# Shaping a helical minibinder for ribosomal protein bL21

A lone cysteine sits in a loop of the bacterial large ribosomal subunit protein bL21, near a patch of largely hydrophobic strands. This surface was the target of a 77-residue helical minibinder. Every structure and outcome described here was computed, and none rests on a binding measurement.

Target sequence: MTIAVIATGGKQYIVTKDTKVRVEKIDGKKGDTVTFDTVLLIADDAGKACKLGTPKIAGAVVTAKILRQGRAKKVIIGKYKNKTRYRRTQGHKQYFTEVEISNIQEKKG

Starting binder: PSLAQIIAKFAIEVLKLLKKAKKYSFKKFKKKAKKLVKKYRKKIKKSKDKKLAKEILKDIAMLEEIAYDQYAIIVNQ

Modelled complex:
């Protein structure tokens, strides 16, 4: 099993093939292929192939398919107001893209 | 083992723990993740390359936070 850490939209994600993950919005529609070219780590579960980027691994790519586009349902405001967290009817709307990882490549070519 | 191999092994163990996410409450998942973090921080702190070790410790902390976020996604699906 090959594992990668990707960075996109200012966040990082631990992934392997078939991982479903919500990332910062990426333009596209369900079924579109997206490419993550900022890969911070690639590791094999046998421990033989391991690359750590400084800051990223040159030539490494992770491909994925878009499953859907969405928005965050709500923002939980007032971490001290669990009883009244509904008080704020407005929150920051956070668009996300849900993707499924198709492939992890150490070298693009 | 190199520092790169240490962080790679940590990431693999975190992913294996995430595959069992639905079997654990968050409290139990967090406890297991903290145990992994403690184990691998000890290995990294023994490194003579203090500058690289400092950066790898940041990566451990980042991977820990990513693990908690991914746990929440998995169990809420």
């Amino acid at each position: 099993m090959t594992i990668a850490v990707i960075a996109t939209g200012g966040k990082q994600y631990i992934v392997t093939k078939d991982t479903k993950v919500r990332v910062e919005k990426i333009d596209g529609k369900k079924g579109d292929t997206v490419t993550f070219d900022t890969v911070l780590l690639i590791a094999d579960d046998a421990g033989k192939a391991c690359k750590l980027g400084t800051p990223k691994i040159a030539g490494a790519v992770v491909t994925a398919k878009i499953l859907r586009q969405g928005r965050a349902k709500k923002v939980i405001i007032g971490k001290y107001k669990n009883k009244t967290r509904y008080r704020r009817t407005q929150g920051h709307k956070q668009y996300f893209t849900e993707v499924e990882i198709s492939n992890i490549q150490e070298k693009k070519g | 083992p190199s520092l790169a191999q240490i962080i790679a092994k940590f990431a693999i163990e975190v992913l294996k723990l995430l595959k069992k996410a639905k079997k654990y409450s968050f409290k139990k998942f967090k406890k297991k993740a903290k145990k992994l973090v403690k184990k691998y921080r000890k290995k990294i702190k023994k490194s003579k390359d203090k500058k690289l070790a400092k950066e790898i410790l940041k990566d451990i902390a980042m991977l820990e936070e990513i693990a908690y976020d991914q746990y929440a996604i998995i169990v809420n699906q």

In helix 1 of the starting binder, Ile7 lay against target Leu52, Ala8 against target Ala43, Ile12 against target Ile3 and Asp45, and Leu15 against target Thr16. In helix 3, Leu63, Ile66 and Gln70 met the target strand running from Gln12 to Ile14.

Each variant was made from the best design so far, called the parent sequence, and compared with it. Residues belong to the binder unless marked as the target's.

## 1. Gln70Val

Gln70, in helix 3, formed a hydrogen bond to the backbone of target Ile14. Replacing it with valine was predicted to be severely damaging, and the parent sequence stayed. The variant could not be placed reliably on the target, plausibly because valine's short hydrocarbon side chain cannot make that bond.

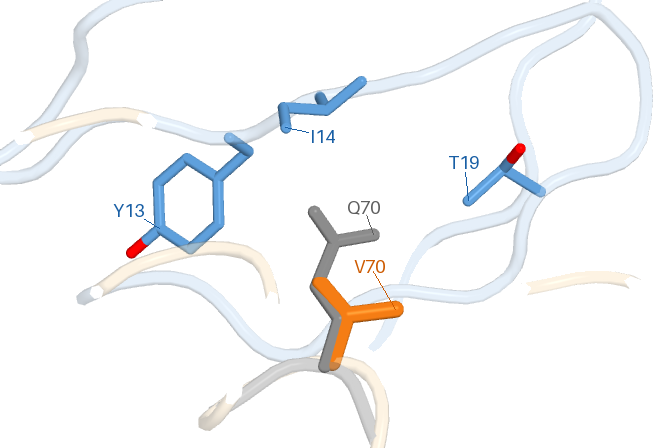
Gln70Val laid onto the parent's pose, with the old side chain gray, the new one orange and target Tyr13, Ile14 and Thr19 blue. Each close-up shows one of several predicted models, with close polar atoms joined by dashes; the discussion ignores those that don't recur across predictions.

## 2. Gln70Trp

The same glutamine, bonded to target Ile14, was next exchanged for tryptophan. This variant scored far below the parent sequence and was dropped. No dependable binding mode emerged. Tryptophan can donate a hydrogen bond, but its bulky, rigid ring probably could not reproduce the geometry of glutamine's flexible amide.

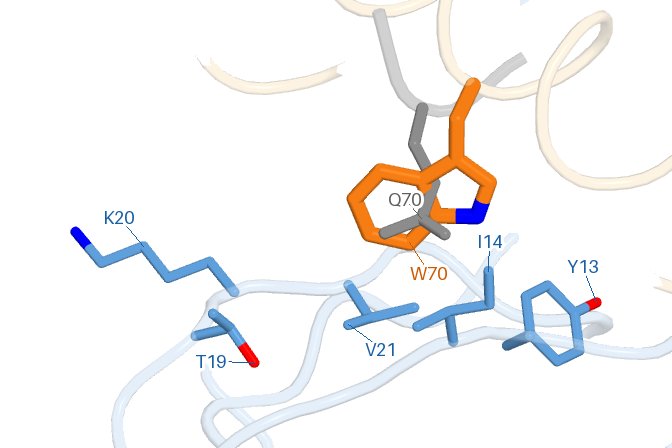
Gln70Trp with target Tyr13, Ile14 and Val21.

## 3. Ile12Val

Ile12, in helix 1, rested against target Ile3 and Asp45. Shortening it to valine was predicted to be tolerated, without a gain that would displace the parent sequence. Val12 met target Met1 and Ile3, so a slightly smaller branched side chain apparently served this patch about as well.

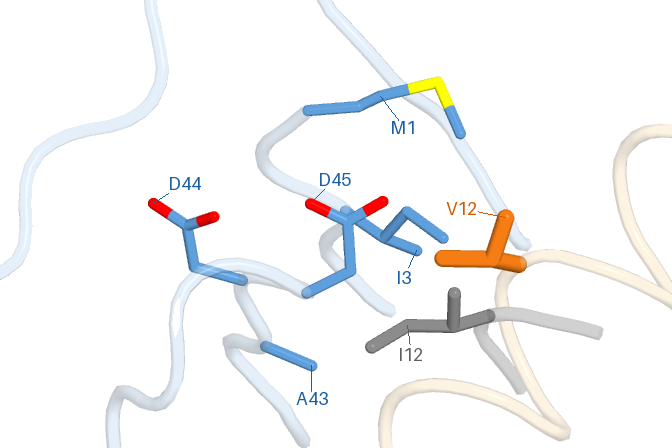
Ile12Val near target Met1, Ile3 and Asp45.

## 4. Ala11Lys/Lys19Phe

In helix 1, Ala11 grazed target Ile3, while Lys19 had no lasting partner. The pair of substitutions underperformed badly in silico and was discarded, its placement unresolved. A long, charged lysine may have been a poor match for the hydrophobic surface facing position 11, although Phe19 could have contributed.

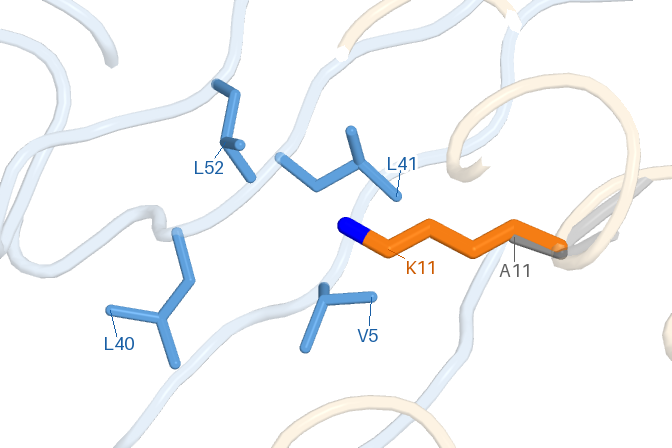
Ala11Lys laid onto the parent's pose, with target Val5, Leu40, Leu41 and Leu52.

## 5. Ala8Ile/Gln70Ala

Ala8 sat against target Ala43, and Gln70 held the backbone of target Ile14. Changing both was expected to hurt greatly, so the parent sequence remained. No trustworthy complex was obtained. Losing the amide fitted the earlier results at position 70, leaving any separate cost of the bulkier Ile8 unknown.

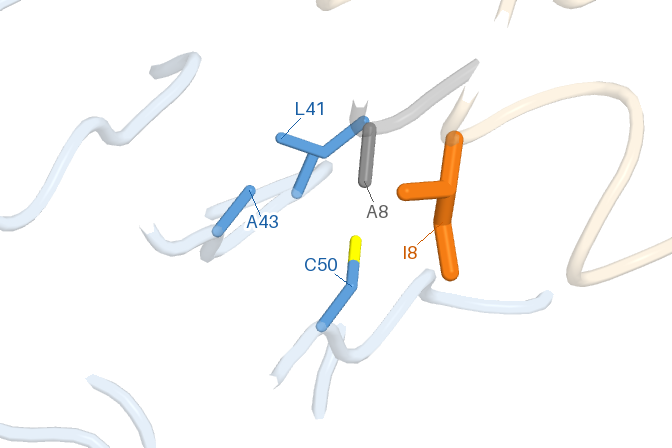
Ala8Ile beside target Leu41, Ala43 and Cys50.

## 6. Lys19Gln/Gln77Glu

Neither Lys19 in helix 1 nor Gln77 at the C-terminus touched the target consistently. This variant outperformed the parent sequence in silico and replaced it. Gln19 brushed target Met1 and Thr16, and Glu77 just reached target Arg22. Attraction between glutamate and arginine may have helped, but the contacts were light and neither substitution was tested alone.

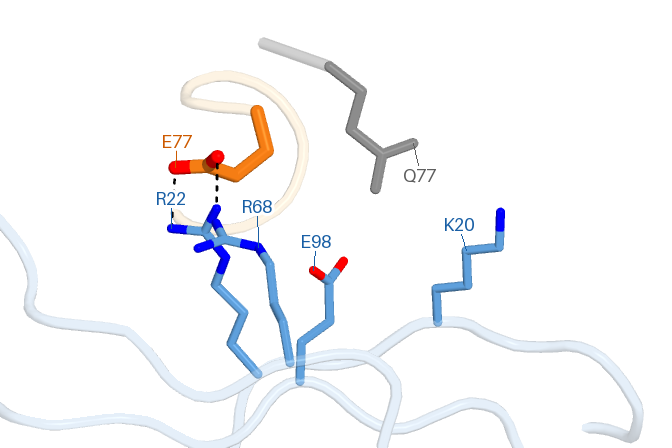
Gln77Glu with target Lys20, Arg22, Arg68 and Glu98.

## 7. Ala11Glu

Ala11 now made glancing contact with target Ile3 and Leu41. Glutamate here was predicted to be highly damaging and was not kept. The binder's position became uncertain. A carboxylate pressed between hydrophobic side chains would lose water without gaining a polar partner, which offered a likely explanation.

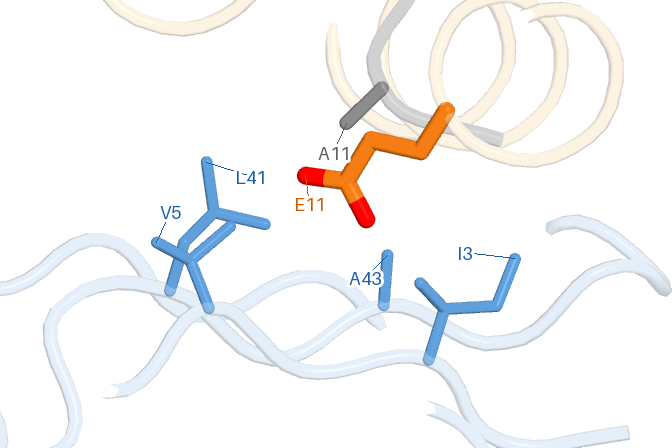
Ala11Glu among target Ile3, Val5, Leu41 and Ala43.

## 8. Ala8Gly

In the current parent sequence, the methyl group of Ala8 leaned on target Cys50. Removing it was predicted to be advantageous, and Gly8 was carried forward. Glycine skimmed target Ala43, Gly47 and Cys50, while Ala11 settled against target Leu41. Glycine usually costs a helix some stability, but here it may have allowed a closer fit.

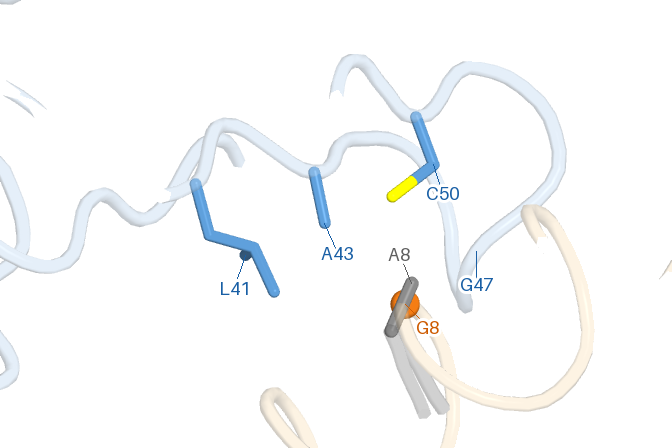
Ala8Gly facing target Leu41, Ala43, Gly47 and Cys50.

## 9. Gln5Arg/Ala11Glu

Gln5, early in helix 1, lay along target Gly47 and Lys48, and Ala11 contacted target Leu41. The variant scored far below the parent sequence and was set aside.

The binder shifted, with Glu11 against target Ile3 and Leu41 and Arg5 scarcely reaching target Gly47. Ile7, Ile12 and Lys16 lost contacts, while Ile56 and Leu63 gained others. Given variant 7, the charge at position 11 was the likelier cause.

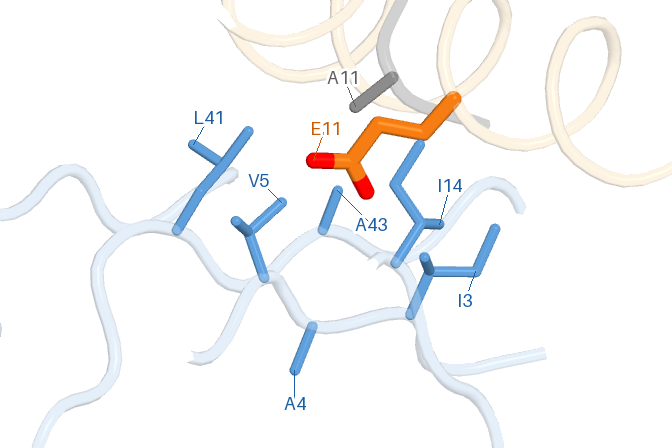
Ala11Glu with target Ile3, Val5, Ile14 and Leu41.

## 10. Ala4Leu/Glu65Asn

Ala4, near the start of helix 1, only grazed target Cys50 and Leu52, and Glu65 in helix 3 had no regular contact. Together the substitutions were expected to help, and both entered the parent sequence.

Leu4 and Asp59 now pressed against target Leu52, although Lys16 left target Met1. Asn65 stayed off the interface. Better coverage of the target leucine was a plausible reason, but an indirect effect of removing the charge at position 65 could not be excluded.

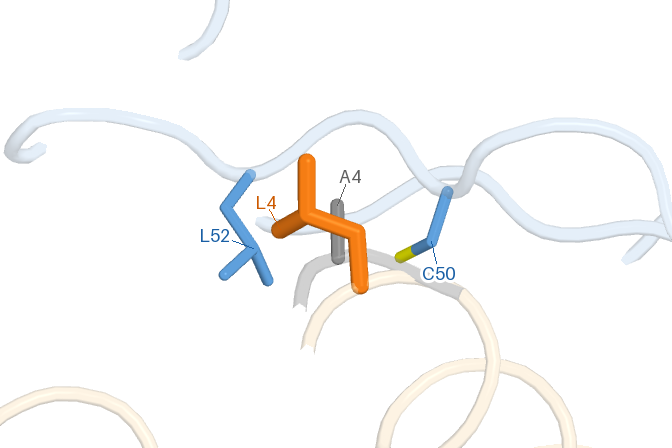
Ala4Leu beside target Cys50 and Leu52.

## 11. Leu63Phe/Asn76Val

In helix 3, Leu63 lightly touched target Val5, Ile14 and Leu41, and Asn76 brushed target Arg22 and Val75. The variant heavily underperformed in silico and was rejected.

Phe63 packed against target Val5 and Leu41, Met62 reached target Leu40, and Lys16 regained target Met1, while Val76 lost touch. These mostly added contacts did not explain the drop, though the ring may have been awkward to accommodate.

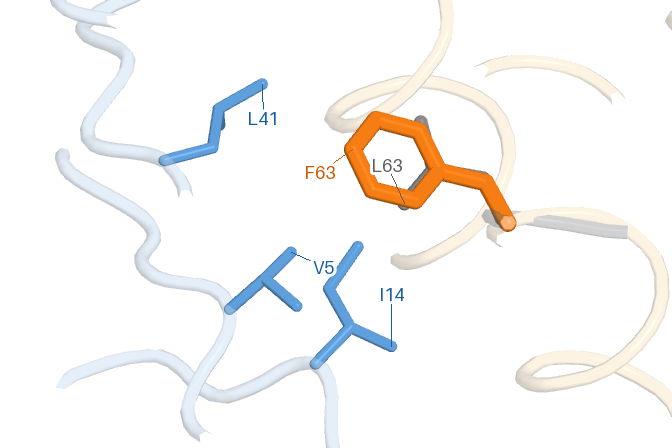
Leu63Phe with target Val5, Ile14 and Leu41.

## 12. Ala11Asp/Gln70Leu

Ala11 rested on target Leu41, while Gln70 lay against target Tyr13 and Ile14 and kept its hydrogen bond. This combination was predicted to be very damaging, leaving the parent sequence unchanged. No reliable arrangement was found. Two suspected liabilities coincided here: a charge facing hydrophobic residues and the loss of the bonding amide.

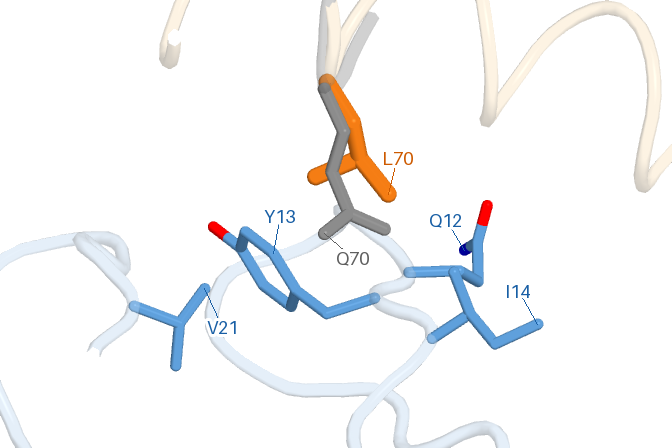
Gln70Leu laid onto the parent's pose, near target Gln12, Tyr13, Ile14 and Val21.

## 13. Ile7Leu/Leu15Ala

Ile7 made only marginal contact with target Leu41, Cys50 and Leu52, whereas Leu15 covered target Ile3, Ile14 and Thr16. The variant scored above the parent sequence and took its place.

Leu7 nestled against all three residues that isoleucine had skimmed, perhaps because leucine branches farther from the backbone. Ala15 retained only light contacts. Elsewhere, Leu4 gained target Cys50, Lys16 target Met1, and Leu18 target Ile14. In exchange, Ala11 lost its packing on target Leu41, and target Arg22 lost both its contact with Ile73 and a salt bridge to Glu77. The reseating of helix 1 seemingly outweighed those losses.

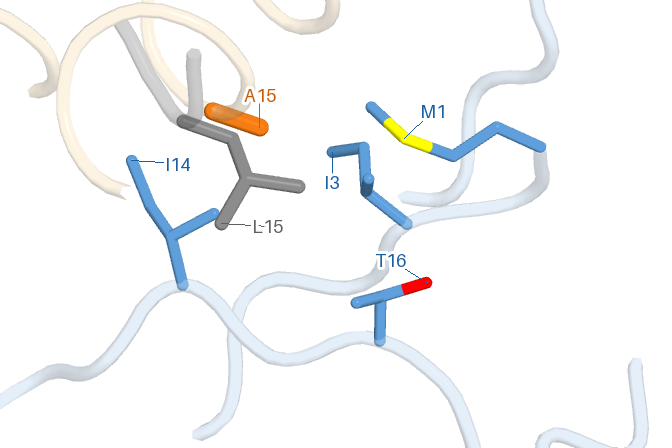
Leu15Ala with target Met1, Ile3, Ile14 and Thr16.

## 14. Lys16Glu/Leu63Met

Lys16 in helix 1 contacted target Met1, and Leu63 contacted target Ile14. These substitutions were expected to hurt and were not adopted. Glu16 kept the same partner, but Met63 moved to target Leu41. Although Ala11 gained target Ile3, Leu4 lost its packing on target Ala49 and Cys50 and its backbone hydrogen bond to the cysteine. That loosening may have accounted for the decline.

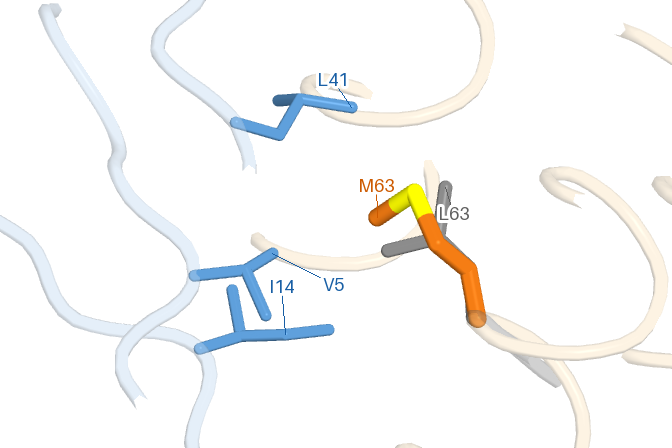
Leu63Met among target Val5, Ile14 and Leu41.

## 15. Pro1Gln/Ala15Leu

The N-terminal Pro1 had no stable contact, and Ala15 grazed target Met1, Ile3 and Ile14. The variant scored about level with the parent sequence, which was retained.

Gln1 stayed free. Leu15 engaged alanine's three neighbours plus target Val15 and Thr16, but Ile12, Leu18 and Gln70 each lost a packing contact, possibly offsetting the gain. That leucine could return without apparent cost suggested that Ile7Leu had mattered more in variant 13.

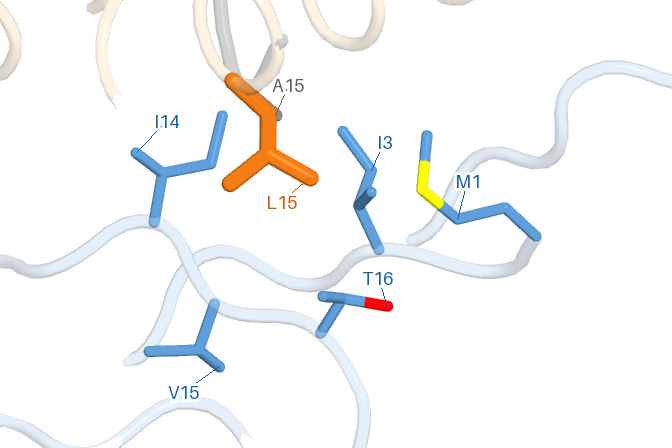
Ala15Leu alongside target Met1, Ile3, Ile14, Val15 and Thr16.

## 16. Leu4Phe/Ile12His

Leu4 lay against target Ala49, Cys50 and Leu52, with a backbone hydrogen bond to the cysteine. Ile12 spanned target Met1, Ile3 and Ala43 through Asp45. Replacing both was predicted to be strongly damaging, and neither change was kept.

Phe4 held only target Leu52 and His12 only target Met1, while Gln5 and Lys16 also lost contacts. The more polar histidine may have fitted poorly in isoleucine's place, but the two effects were not separated.

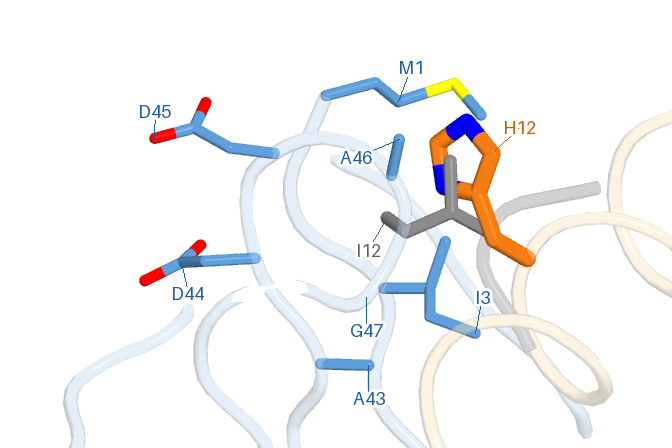
Ile12His near target Met1, Ile3 and Ala43 through Gly47.

## 17. Leu4Tyr

Leu4, with the same contacts to target Ala49, Cys50 and Leu52, was now changed alone. Tyrosine was predicted to be tolerated, and the parent sequence kept leucine. Tyr4 preserved the packing on target Ala49 and the backbone bond to target Cys50. Room for an aromatic ring here pointed, tentatively, to His12 as the main problem in variant 16.

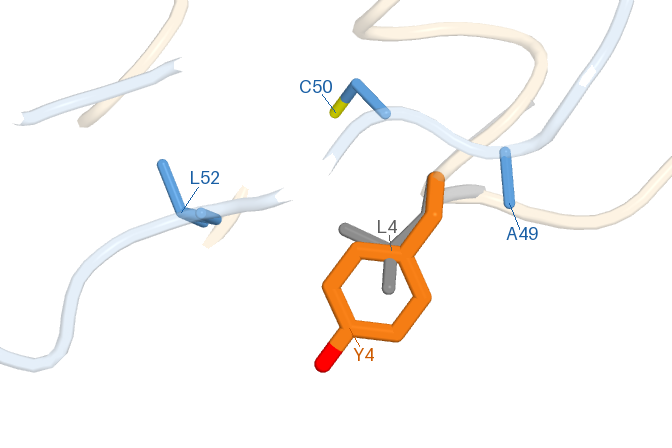
Leu4Tyr beside target Ala49, Cys50 and Leu52.

## 18. Val14Ala/Glu77Lys

Val14 in helix 1 touched target Ile14, and Glu77 rested against target Arg22. In silico the variant performed much like the parent sequence, which stayed. Ala14 barely reached its partner, and Lys77 sat near the like charges of target Arg22 and Arg68, while Ile73 regained target Arg22. A mobile chain end may have softened the repulsion, and an acidic residue there appeared dispensable.

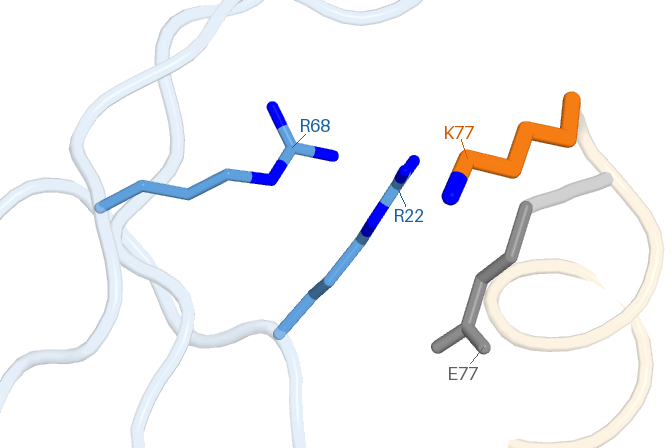
Glu77Lys with target Arg22 and Arg68.

## 19. Leu4Glu/Gly8Arg

Leu4 packed along the target loop at Ala49, Cys50 and Leu52, and Gly8 skimmed target Ala43 and Cys50. The two charged replacements scored far below the parent sequence and were discarded.

Glu4 kept only faint contacts and lost the backbone bond. Arg8 met target Ala43, Gly47 and Cys50 and bonded to the backbone of target Asp44, and Lys16 formed a salt bridge with target Asp45. However, Gln5, Val14 and Asp59 all lost packing. The new polar interactions apparently could not repay the disturbed fit.

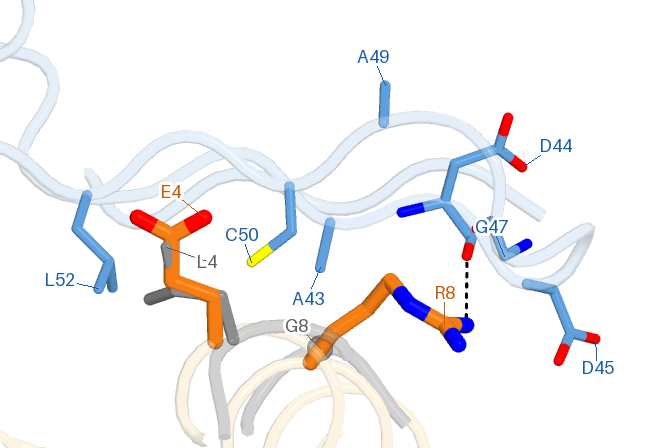
Leu4Glu/Gly8Arg with target Ala43, Asp44, Gly47, Cys50 and Leu52.

## The resulting design

The best design overall was variant 13, which carried Ala4Leu/Ile7Leu/Ala8Gly/Leu15Ala/Lys19Gln/Glu65Asn/Gln77Glu. It scored far above the starting binder, and its interface was predicted with confidence.

Final binder: PSLLQILGKFAIEVAKLLQKAKKYSFKKFKKKAKKLVKKYRKKIKKSKDKKLAKEILKDIAMLENIAYDQYAIIVNE

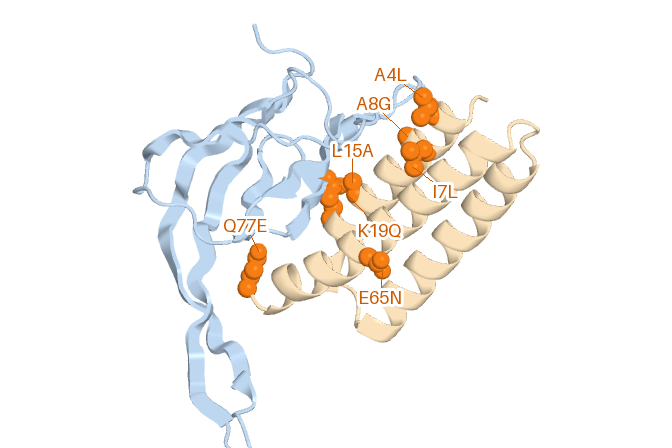
The whole final complex, with the target pale blue, the binder pale orange and side chains that differ from the start as orange spheres.

## What bL21 wants from a binder

Along the target strand from Gln12 to Ile14, the predictions favored glutamine at position 70, hydrogen-bonded to the backbone of target Ile14. Every variant that replaced it fared far worse. Val14, Leu18, Leu63 and Ile66 supplied hydrophobic packing around the same target residue. Leucine was the safest choice at position 63, although its alternatives were tested only in pairs.

Around target Cys50 and Leu52, the predictions favored leucine or tyrosine at position 4, leucine at 7 and glycine at 8, supported by contacts from Gln5 and Asp59. Beside target Ile3 and Leu41, they favored keeping the small, uncharged Ala11, with isoleucine or valine at position 12. Positions 14, 15 and 77 appeared more forgiving.

The clearest things to avoid were a charge at position 11 and the loss of Gln70. Paired substitutions also argued, less directly, against bulk at position 8, glutamate at 4 and histidine at 12.